This page follows a nanobody against the cadherin domain of mouse Cadherin-13, a cell-surface adhesion protein. Each mutant differs from the best design so far, called the parent, by one or two edits. Every pose and every verdict on binding here is predicted by structure modelling; none has been measured. Both chains are numbered sequentially from the first residue shown, so nanobody positions may differ from those in antibody numbering schemes.

Target, mouse Cadherin-13 domain: YPDPMMVTKQENISVGSVLLTVNATDPDSLQHQTIRYSIYKDPAGWLSINPINGTVDTTAVLDRESPFVHNSVYTALFLAIDSGNPPATGTGTLLITLEDINDNAPVI

Starting nanobody: QVQLQESGGGLVQPGGSLRLSCAASGDIDDFILLGWYRQSPGKQRELVATIYFDGVIEHVYSVKGRFTISRENAKNAWYLQMNSLKPEDTGVYYCHALELYGRNSWGQGTQVTVSS

Here is the predicted structure of the unmutated complex.
Amino acid sequence: YPDPMMVTKQENISVGSVLLTVNATDPDSLQHQTIRYSIYKDPAGWLSINPINGTVDTTAVLDRESPFVHNSVYTALFLAIDSGNPPATGTGTLLITLEDINDNAPVI
Amino acid sequence: QVQLQESGGGLVQPGGSLRLSCAASGDIDDFILLGWYRQSPGKQRELVATIYFDGVIEHVYSVKGRFTISRENAKNAWYLQMNSLKPEDTGVYYCHALELYGRNSWGQGTQVTVSS
């Protein structure tokens, strides 16, 4: 299952912004394969994942000063669950590095 | 490894009800799927109902509206309420769990027989 997925974002990006798309495969299945994605641990409740395509969106404004952020990194876990009988699961880690708000863009 | 034990099976008339229980030997808070499967003689074991860690529930079409899966994490248990039972529901029912890192656990099975 997938290696840690990493992305760097400004901490105040809009709610509903796409962060990344995760991907998983089931190398053991001989059956028609369907993967269902779910967020397993999201301590601050900031994230949503599309169960079909693995696209991760924000559901809240990200905050670098949150007690859930450590060394500017927010860590979440996601699952990829296949359609086997019995089903199999893979666990992936999301590492989201949050940059300070860049509000110093040149203004004349 | 967590051990699972079913109870509540038995003989019942068509239209009747049974409640199956699965007791786990350990904490189920981190389990990804809790489920019930059934097997008729000469057939493969089939999914009956599953509850996901996030509360999403799936049923096989033939039991939708008649069977209800539920969980009690504090008791390390989950249940299958079976209503309006039909002869085709006859089989051995197994509880199933999928753990966070992929381990599947199965009970020993409990017989459900629906006959007049």

In the starting model, the nanobody lies across a strand face of the target and a neighbouring proline-rich loop. On the strand face, the binder's Ile32 (CDR1) and Phe53 (CDR2) sit against a greasy patch that includes the target's Tyr40 and Leu79. Tyr52 (CDR2) covers the target's Arg36 and Ile81. On the loop side, the binder's Leu33, His96 and Leu98 rest on the target's Pro87, while Trp106 and Asn104 lean on Pro86. Leu100 (CDR3) touches the target's Tyr40, and its backbone hydrogen-bonds to Thr91. The backbone of the binder's Arg45 does the same with Asn85.

The first mutant carries Asn104Val, in CDR3. Under Asn104Val, the interface with the target is predicted to become weaker, so the parent stays. In the parent, Asn104 lies against the target's Pro86 and its side chain hydrogen-bonds to the backbone of Pro87. The model gives no reliable placement for the valine mutant, so its contacts can't be read. A likely factor is that valine, being nonpolar, cannot make that side-chain hydrogen bond.

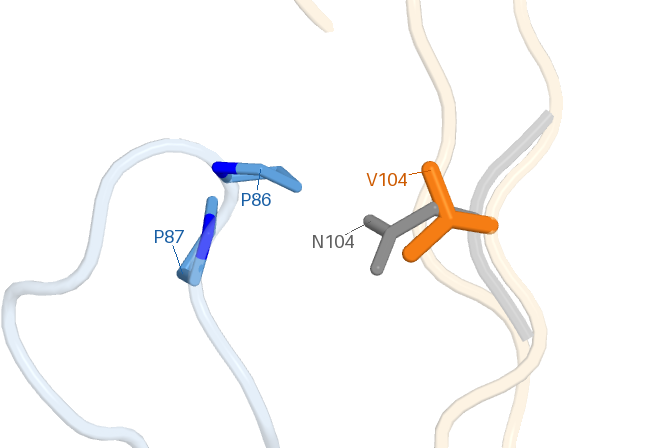
Asn104Val laid onto the earlier design's pose, with the old side chain in gray, the new one in orange and the target's Pro86 and Pro87 in blue. Here and below, any dashes link polar atoms that lie close in one sampled model; the discussion ignores those that don't recur across predictions.

The next edit is Leu33Ala, in CDR1. Annotation for the binder: Leu33Ala is predicted to make it bind the target better, and this mutant becomes the parent. Leu33 rests on the target's Pro87; Ala33 only grazes it. Around it, the binder's Asp54 gains a hydrogen bond to Ser38, Val56 reaches Arg36 and His96 reaches Pro86, while Tyr52 leaves Arg36 and Asn104 leaves Pro86. The smaller side chain may give its neighbours room to settle, which would outweigh the contact it gives up.

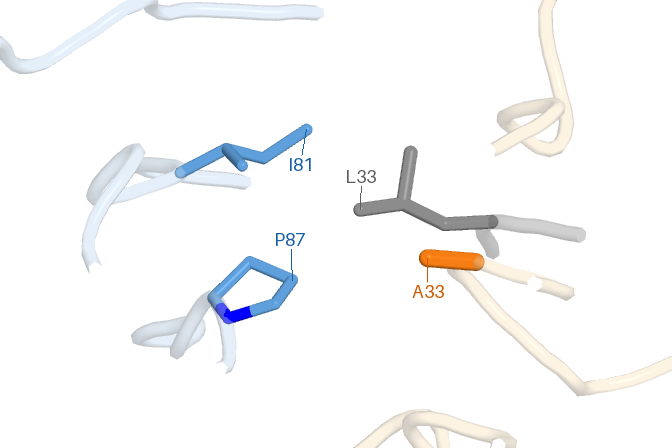
Close-up of Leu33Ala with the target's Ile81 and Pro87.

Two neighbouring CDR2 edits come together next: Tyr52Phe and Phe53Lys. Where both are made, this binder's predicted affinity slips a long way, and the parent is kept. In the parent, Tyr52 covers the target's Ile81, and Phe53 spreads over Ser38, Ile39, Tyr40 and Leu79. The mutant's pose is too uncertain to show what replaces these contacts. Putting a charged lysine where an aromatic ring meets a greasy patch is a plausible cause, but this mutant alone can't separate the two edits.

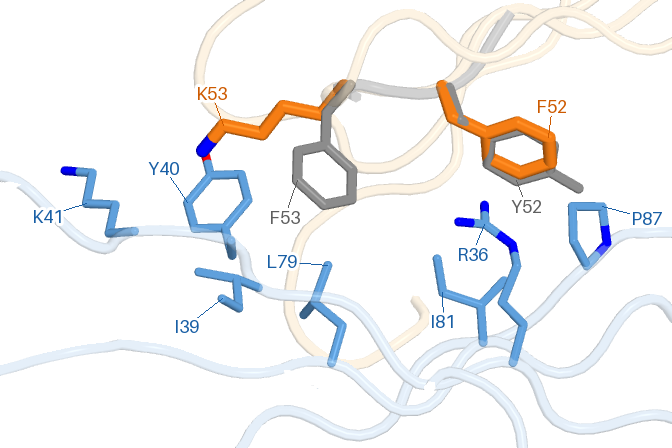
Tyr52Phe and Phe53Lys laid onto the earlier design's pose, with the target's Arg36, Ile39, Tyr40, Lys41, Leu79, Ile81 and Pro87.

Asp30Tyr changes a CDR1 residue near the target's Tyr40. Asp30Tyr appears roughly inconsequential for binding, as far as the model can tell, and the parent stays. Asp30 hydrogen-bonds to Tyr40 through both its backbone and its side chain. Tyr30 keeps only a glancing contact with that residue. Since losing both bonds costs little in the prediction, they probably contribute little to the parent's hold.

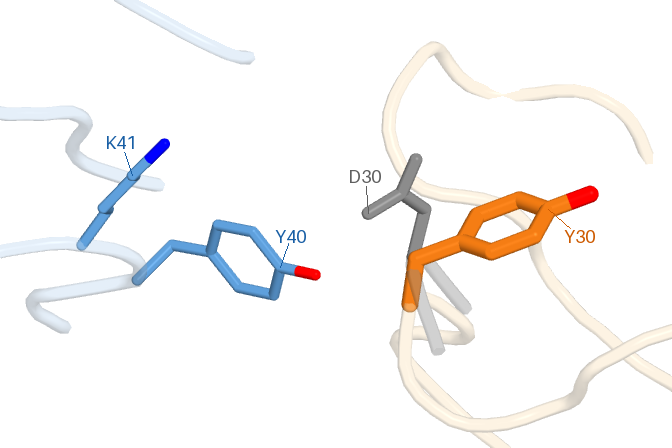
Close-up of Asp30Tyr with the target's Tyr40 and Lys41.

Phe53Leu returns to CDR2, this time as a single edit. Under Phe53Leu, the interface with the target is predicted to become much weaker; the parent is unchanged. Phe53 covers the target's Ser38, Ile39, Tyr40 and Leu79, and the model cannot place the leucine mutant with confidence. Leucine is just as greasy but smaller and not aromatic, so the patch seems to need the breadth of a ring as well as a nonpolar surface.

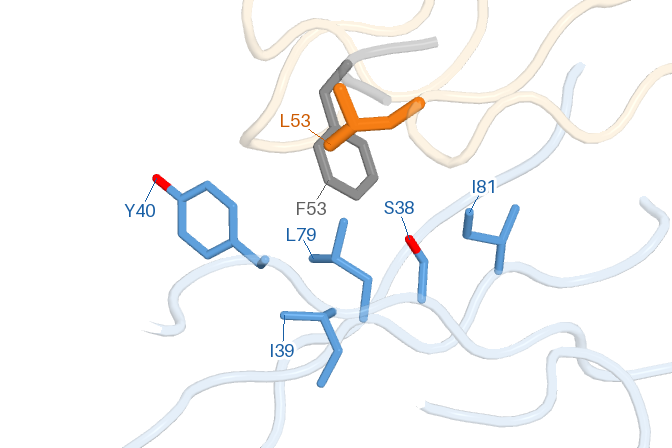
Close-up of Phe53Leu with the target's Ser38, Ile39, Tyr40, Leu79 and Ile81.

Leu98Lys is in CDR3, beside the proline loop. Annotation for the binder: Leu98Lys is predicted to make it bind the target worse, and the parent stays. Leu98 nestles against the target's Pro87, Ala88 and Thr89; Lys98 keeps only Thr89. Tyr52 picks up Pro87, but His96 lets go of it, and the backbone bond from Leu100 to Thr91 disappears. A charged lysine is probably a poor match for this largely nonpolar spot.

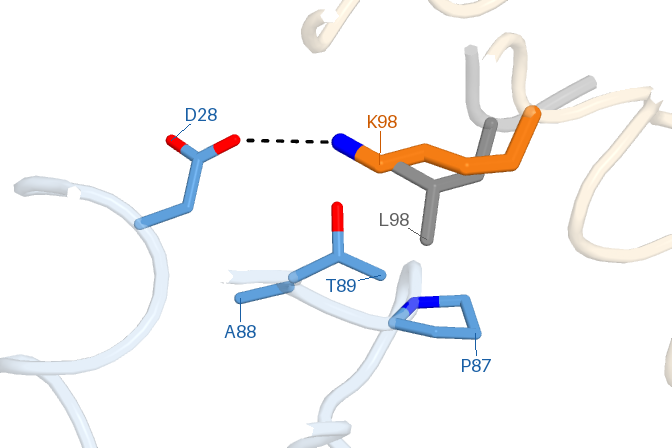
Close-up of Leu98Lys with the target's Asp28, Pro87, Ala88 and Thr89.

Asp29Glu swaps one acidic CDR1 residue for another. Where Asp29Glu is made, this binder's predicted affinity is more or less preserved, and the parent carries on. Asp29 has only a marginal contact with the target's Tyr40, and Glu29 has no lasting contact at all. The edit keeps the charge and adds a little length at the edge of the interface, so a small effect is unsurprising.

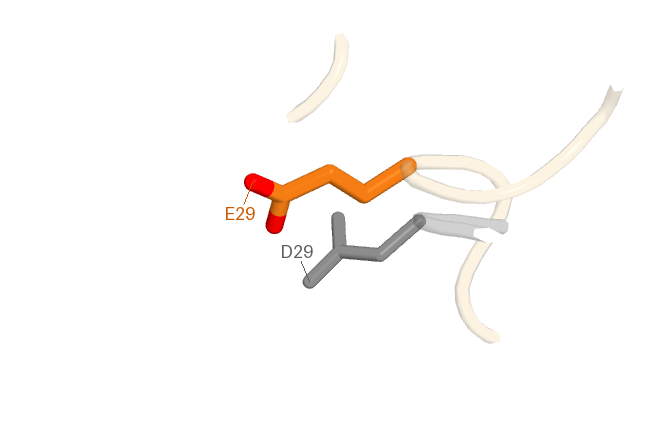
Close-up of Asp29Glu, with no target residue close enough to be drawn.

The next mutant pairs Glu58Lys, in CDR2, with Asn104His, in CDR3. Together, Glu58Lys and Asn104His appear beneficial to binding in the model, and the pair is carried forward into a new parent. Glu58 has no stable partner on the target, whereas the side chain of Lys58 hydrogen-bonds to Asn85 and to the backbone of Ser83. Asn104 has only slight contact with the target's Pro86 and Pro87 in this parent, and His104 sits firmly against Pro86. Leu47 also gains Asn85, although Arg45 loses its backbone bond there, Tyr52 leaves Ile81 and Phe53 leaves Ile39. Both new side chains make plausible contacts, but nothing shows how the benefit divides between them.

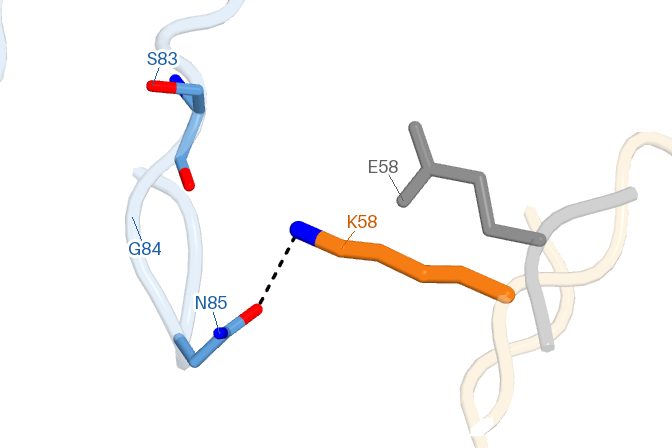
Close-up of Glu58Lys with the target's Ser83, Gly84 and Asn85.

Gly102Asn gives a CDR3 glycine a polar side chain. Under Gly102Asn, the interface with the target is predicted to become stronger, and this mutant becomes the parent. Gly102 is at the fringe of the target's Thr89. Asn102 rests on Ala88, and its side chain hydrogen-bonds to Thr89 and to that residue's backbone. Nearby, Ile32 trades Ile81 for Thr89, Phe53 regains Ile39 and Asp54 bonds to Ser38; Asp30 loses its side-chain bond to Tyr40, and Leu98 leaves Thr89. The likeliest reason is that a polar side chain can bond with this strand where glycine has none to offer.

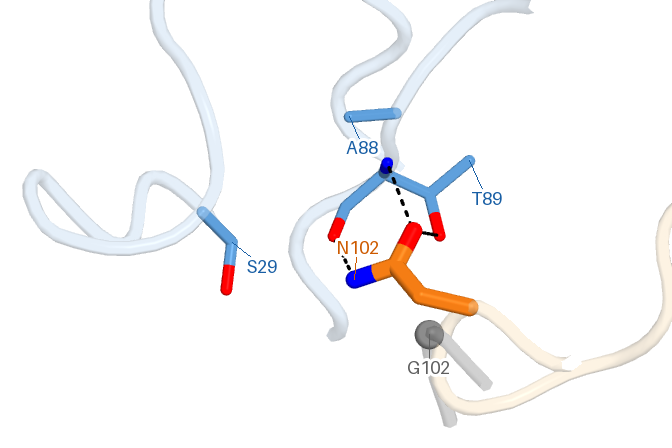
Close-up of Gly102Asn with the target's Ser29, Ala88 and Thr89.

Tyr101Asp removes a ring from CDR3. Annotation for the binder: Tyr101Asp is predicted to make it bind the target about as well as before, and the parent stays. Tyr101 rests on the target's Thr91, and Asp101 finds no lasting partner. The lost contact involves a single target residue, which suggests that this ring is an accessory to the interface.

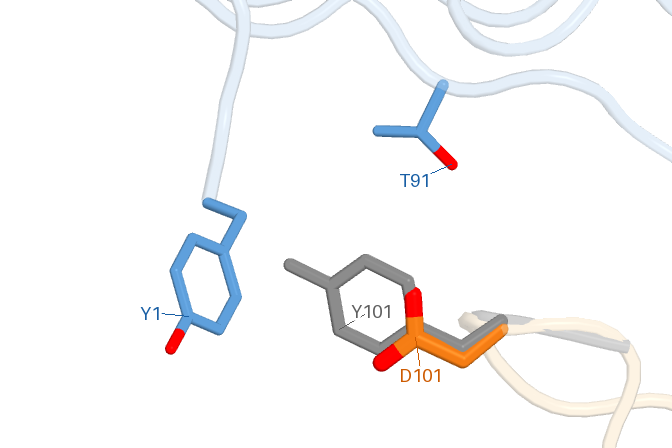
Close-up of Tyr101Asp with the target's Tyr1 and Thr91.

Tyr52Gln tests the CDR2 tyrosine on its own. Where Tyr52Gln is made, this binder's predicted affinity slips, and the parent is kept. Tyr52 lies on the target's Pro87; Gln52 instead hydrogen-bonds to Arg36. Asn102 gains some contact with Thr89, but Ile32 leaves that residue and Lys58 drops its bond to the backbone of Ser83. The new polar contact apparently doesn't make up for the loss of an aromatic ring against proline.

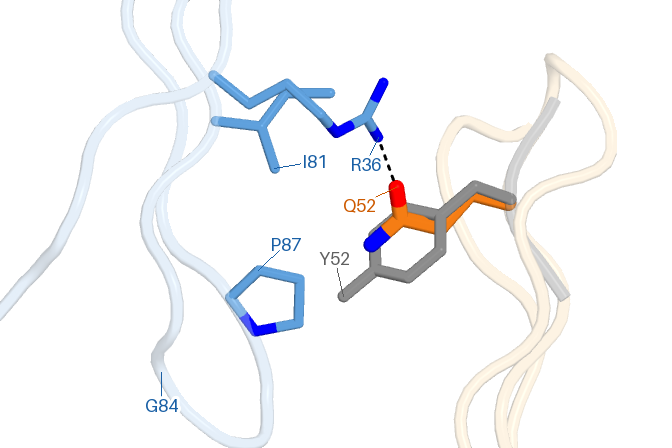
Close-up of Tyr52Gln with the target's Arg36, Ile81, Gly84 and Pro87.

Asp54Glu lengthens an acidic CDR2 side chain. Asp54Glu appears detrimental to binding in the prediction, and the parent stays. Both residues form a salt bridge with the target's Arg36 and a hydrogen bond to Ser38, and Glu54 also presses against Ser38. Elsewhere, Val56 loses Arg36 and Asn102 loses its side-chain bond to Thr89, though it gains contact with Ser29. The charge is unchanged, so the extra length is the likely problem, perhaps by shifting the neighbours.

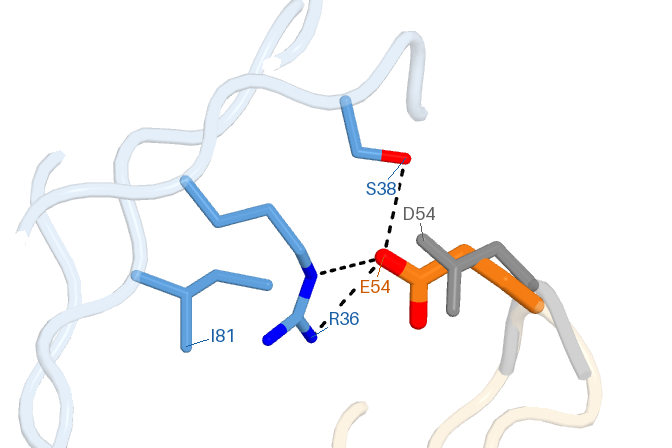
Close-up of Asp54Glu with the target's Arg36, Ser38 and Ile81.

Asn102Lys revisits the CDR3 position that was once glycine. Under Asn102Lys, the interface with the target is predicted to become weaker; the parent remains. Asn102 holds Ala88 and Thr89. Lys102 turns to other partners, with a salt bridge to the target's Asp26 and a hydrogen bond to Ser29, and Ile32 loses Thr89 as well. The longer, charged side chain probably reaches past the strand that asparagine fits, and the salt bridge doesn't compensate.

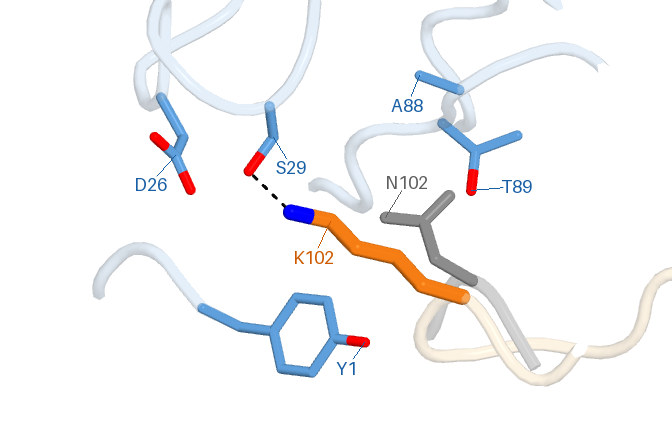
Close-up of Asn102Lys with the target's Tyr1, Asp26, Ser29, Ala88 and Thr89.

Leu100Phe enlarges a greasy CDR3 side chain. Annotation for the binder: Leu100Phe is predicted to make it bind the target far worse, so the parent stays. Leu100 sits on the target's Tyr40; Phe100 keeps that contact and adds Thr91, while Ile32 loses Tyr40. The bulkier ring may crowd Ile32 away, but the listed contacts only partly account for so large a drop.

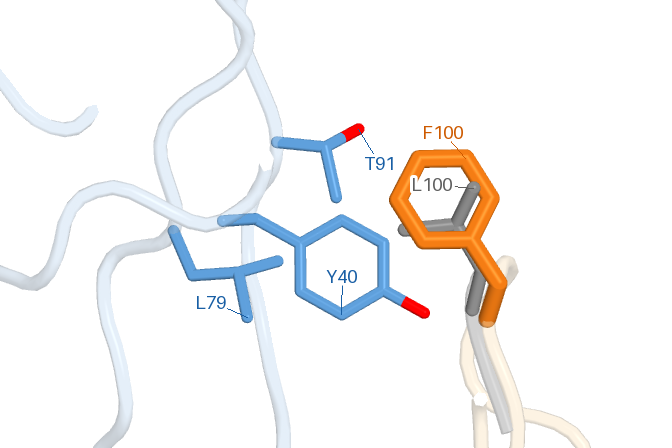
Close-up of Leu100Phe with the target's Tyr40, Leu79 and Thr91.

Arg103Tyr exchanges a charged CDR3 residue for an aromatic one. Where Arg103Tyr is made, this binder's predicted affinity is broadly preserved, and the parent is unchanged. Neither Arg103 nor Tyr103 has a lasting contact with the target, which fits the small effect.

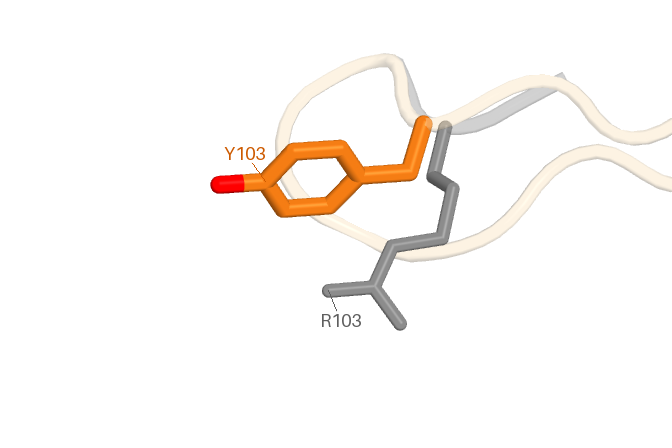
Close-up of Arg103Tyr, with no target residue close enough to be drawn.

Leu98Tyr puts an aromatic, partly polar side chain beside the proline loop. Leu98Tyr appears strongly detrimental to binding in the model, and the parent stays. Leu98 rests on the target's Pro87. Tyr98 keeps that contact, adds Thr89 and hydrogen-bonds to Thr89 and its backbone, while Asn102 loses its side-chain bond to the same threonine. On contacts alone this looks like a fair trade, so they don't explain the result. Tyrosine's extra bulk may strain the loop.

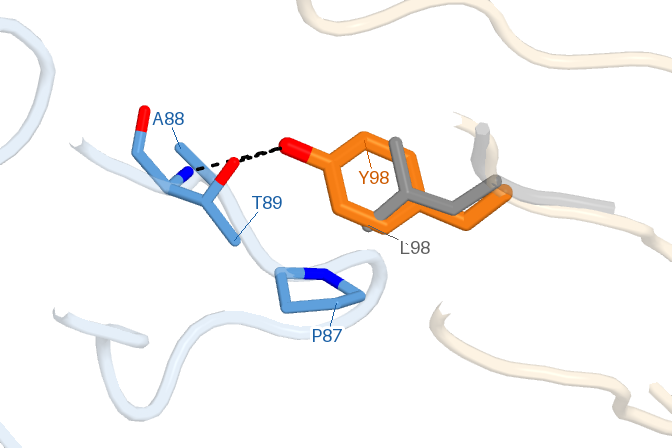
Close-up of Leu98Tyr with the target's Pro87, Ala88 and Thr89.

Ile32Ser shrinks a CDR1 side chain and makes it polar. Under Ile32Ser, the interface with the target is predicted to become much weaker, and the parent stands. Ile32 lies against the target's Tyr40, Leu79 and Thr89, and the model finds no dependable pose for the serine mutant. Serine is too small and too polar to fill the same greasy space, which is probably why the loss is large.

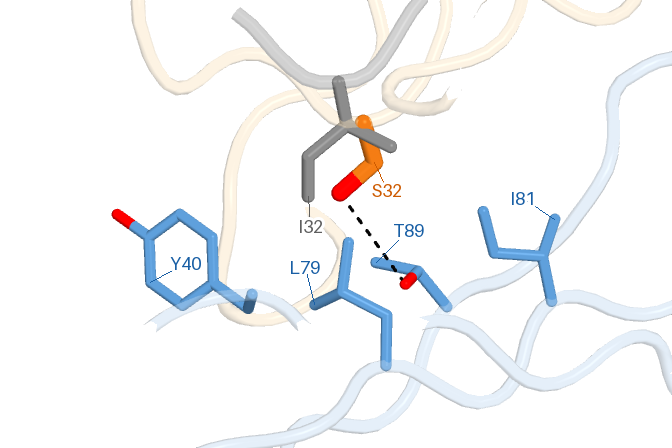
Close-up of Ile32Ser with the target's Tyr40, Leu79, Ile81 and Thr89.

The best design overall is therefore the parent that carries Leu33Ala, Glu58Lys, Gly102Asn and Asn104His. It is predicted to bind far better than the starting nanobody, with a confidently modelled interface.

Final nanobody: QVQLQESGGGLVQPGGSLRLSCAASGDIDDFIALGWYRQSPGKQRELVATIYFDGVIKHVYSVKGRFTISRENAKNAWYLQMNSLKPEDTGVYYCHALELYNRHSWGQGTQVTVSS

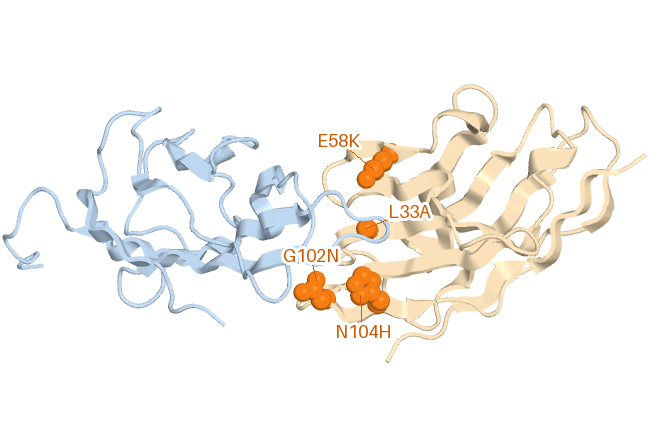
The whole final complex, with the target in pale blue, the binder in pale orange and the side chains that differ from the start as orange spheres.

What the predictions favor against this target is a greasy, well-fitted centre with polar contacts around it. Phe53 and Ile32 cover the patch around the target's Tyr40 and Leu79. Position 53 wants a broad aromatic ring: leucine fares far worse, as does lysine, though lysine was seen only alongside Tyr52Phe. Position 32 wants a bulky nonpolar side chain, not a small polar one. Leucine is the best residue seen at 98 and 100; lysine or tyrosine at 98, and phenylalanine at 100, all cost binding in the model, so extra greasy surface is no help if it doesn't fit.

Tyr52 is worth keeping for its ring near the target's Pro87, since glutamine does worse even with a new bond to Arg36. Asp54 suits Arg36 and Ser38, and glutamate's extra length is a drawback. At 102, a short polar side chain that can bond with Thr89 is preferred to both glycine and lysine. At 33, small alanine is preferred to leucine.

Lysine at 58 and histidine at 104 look useful near the target's Ser83, Asn85 and Pro86, but they arrived together, so their separate worth is open. Valine at 104 is disfavored, at least in the starting design. Positions 29, 30, 101 and 103 tolerate the edits seen here, which makes them less promising places to look for large gains. The main things to avoid are charge or lost bulk on the greasy patch, oversized side chains in CDR3, and judging an edit by its number of new contacts alone.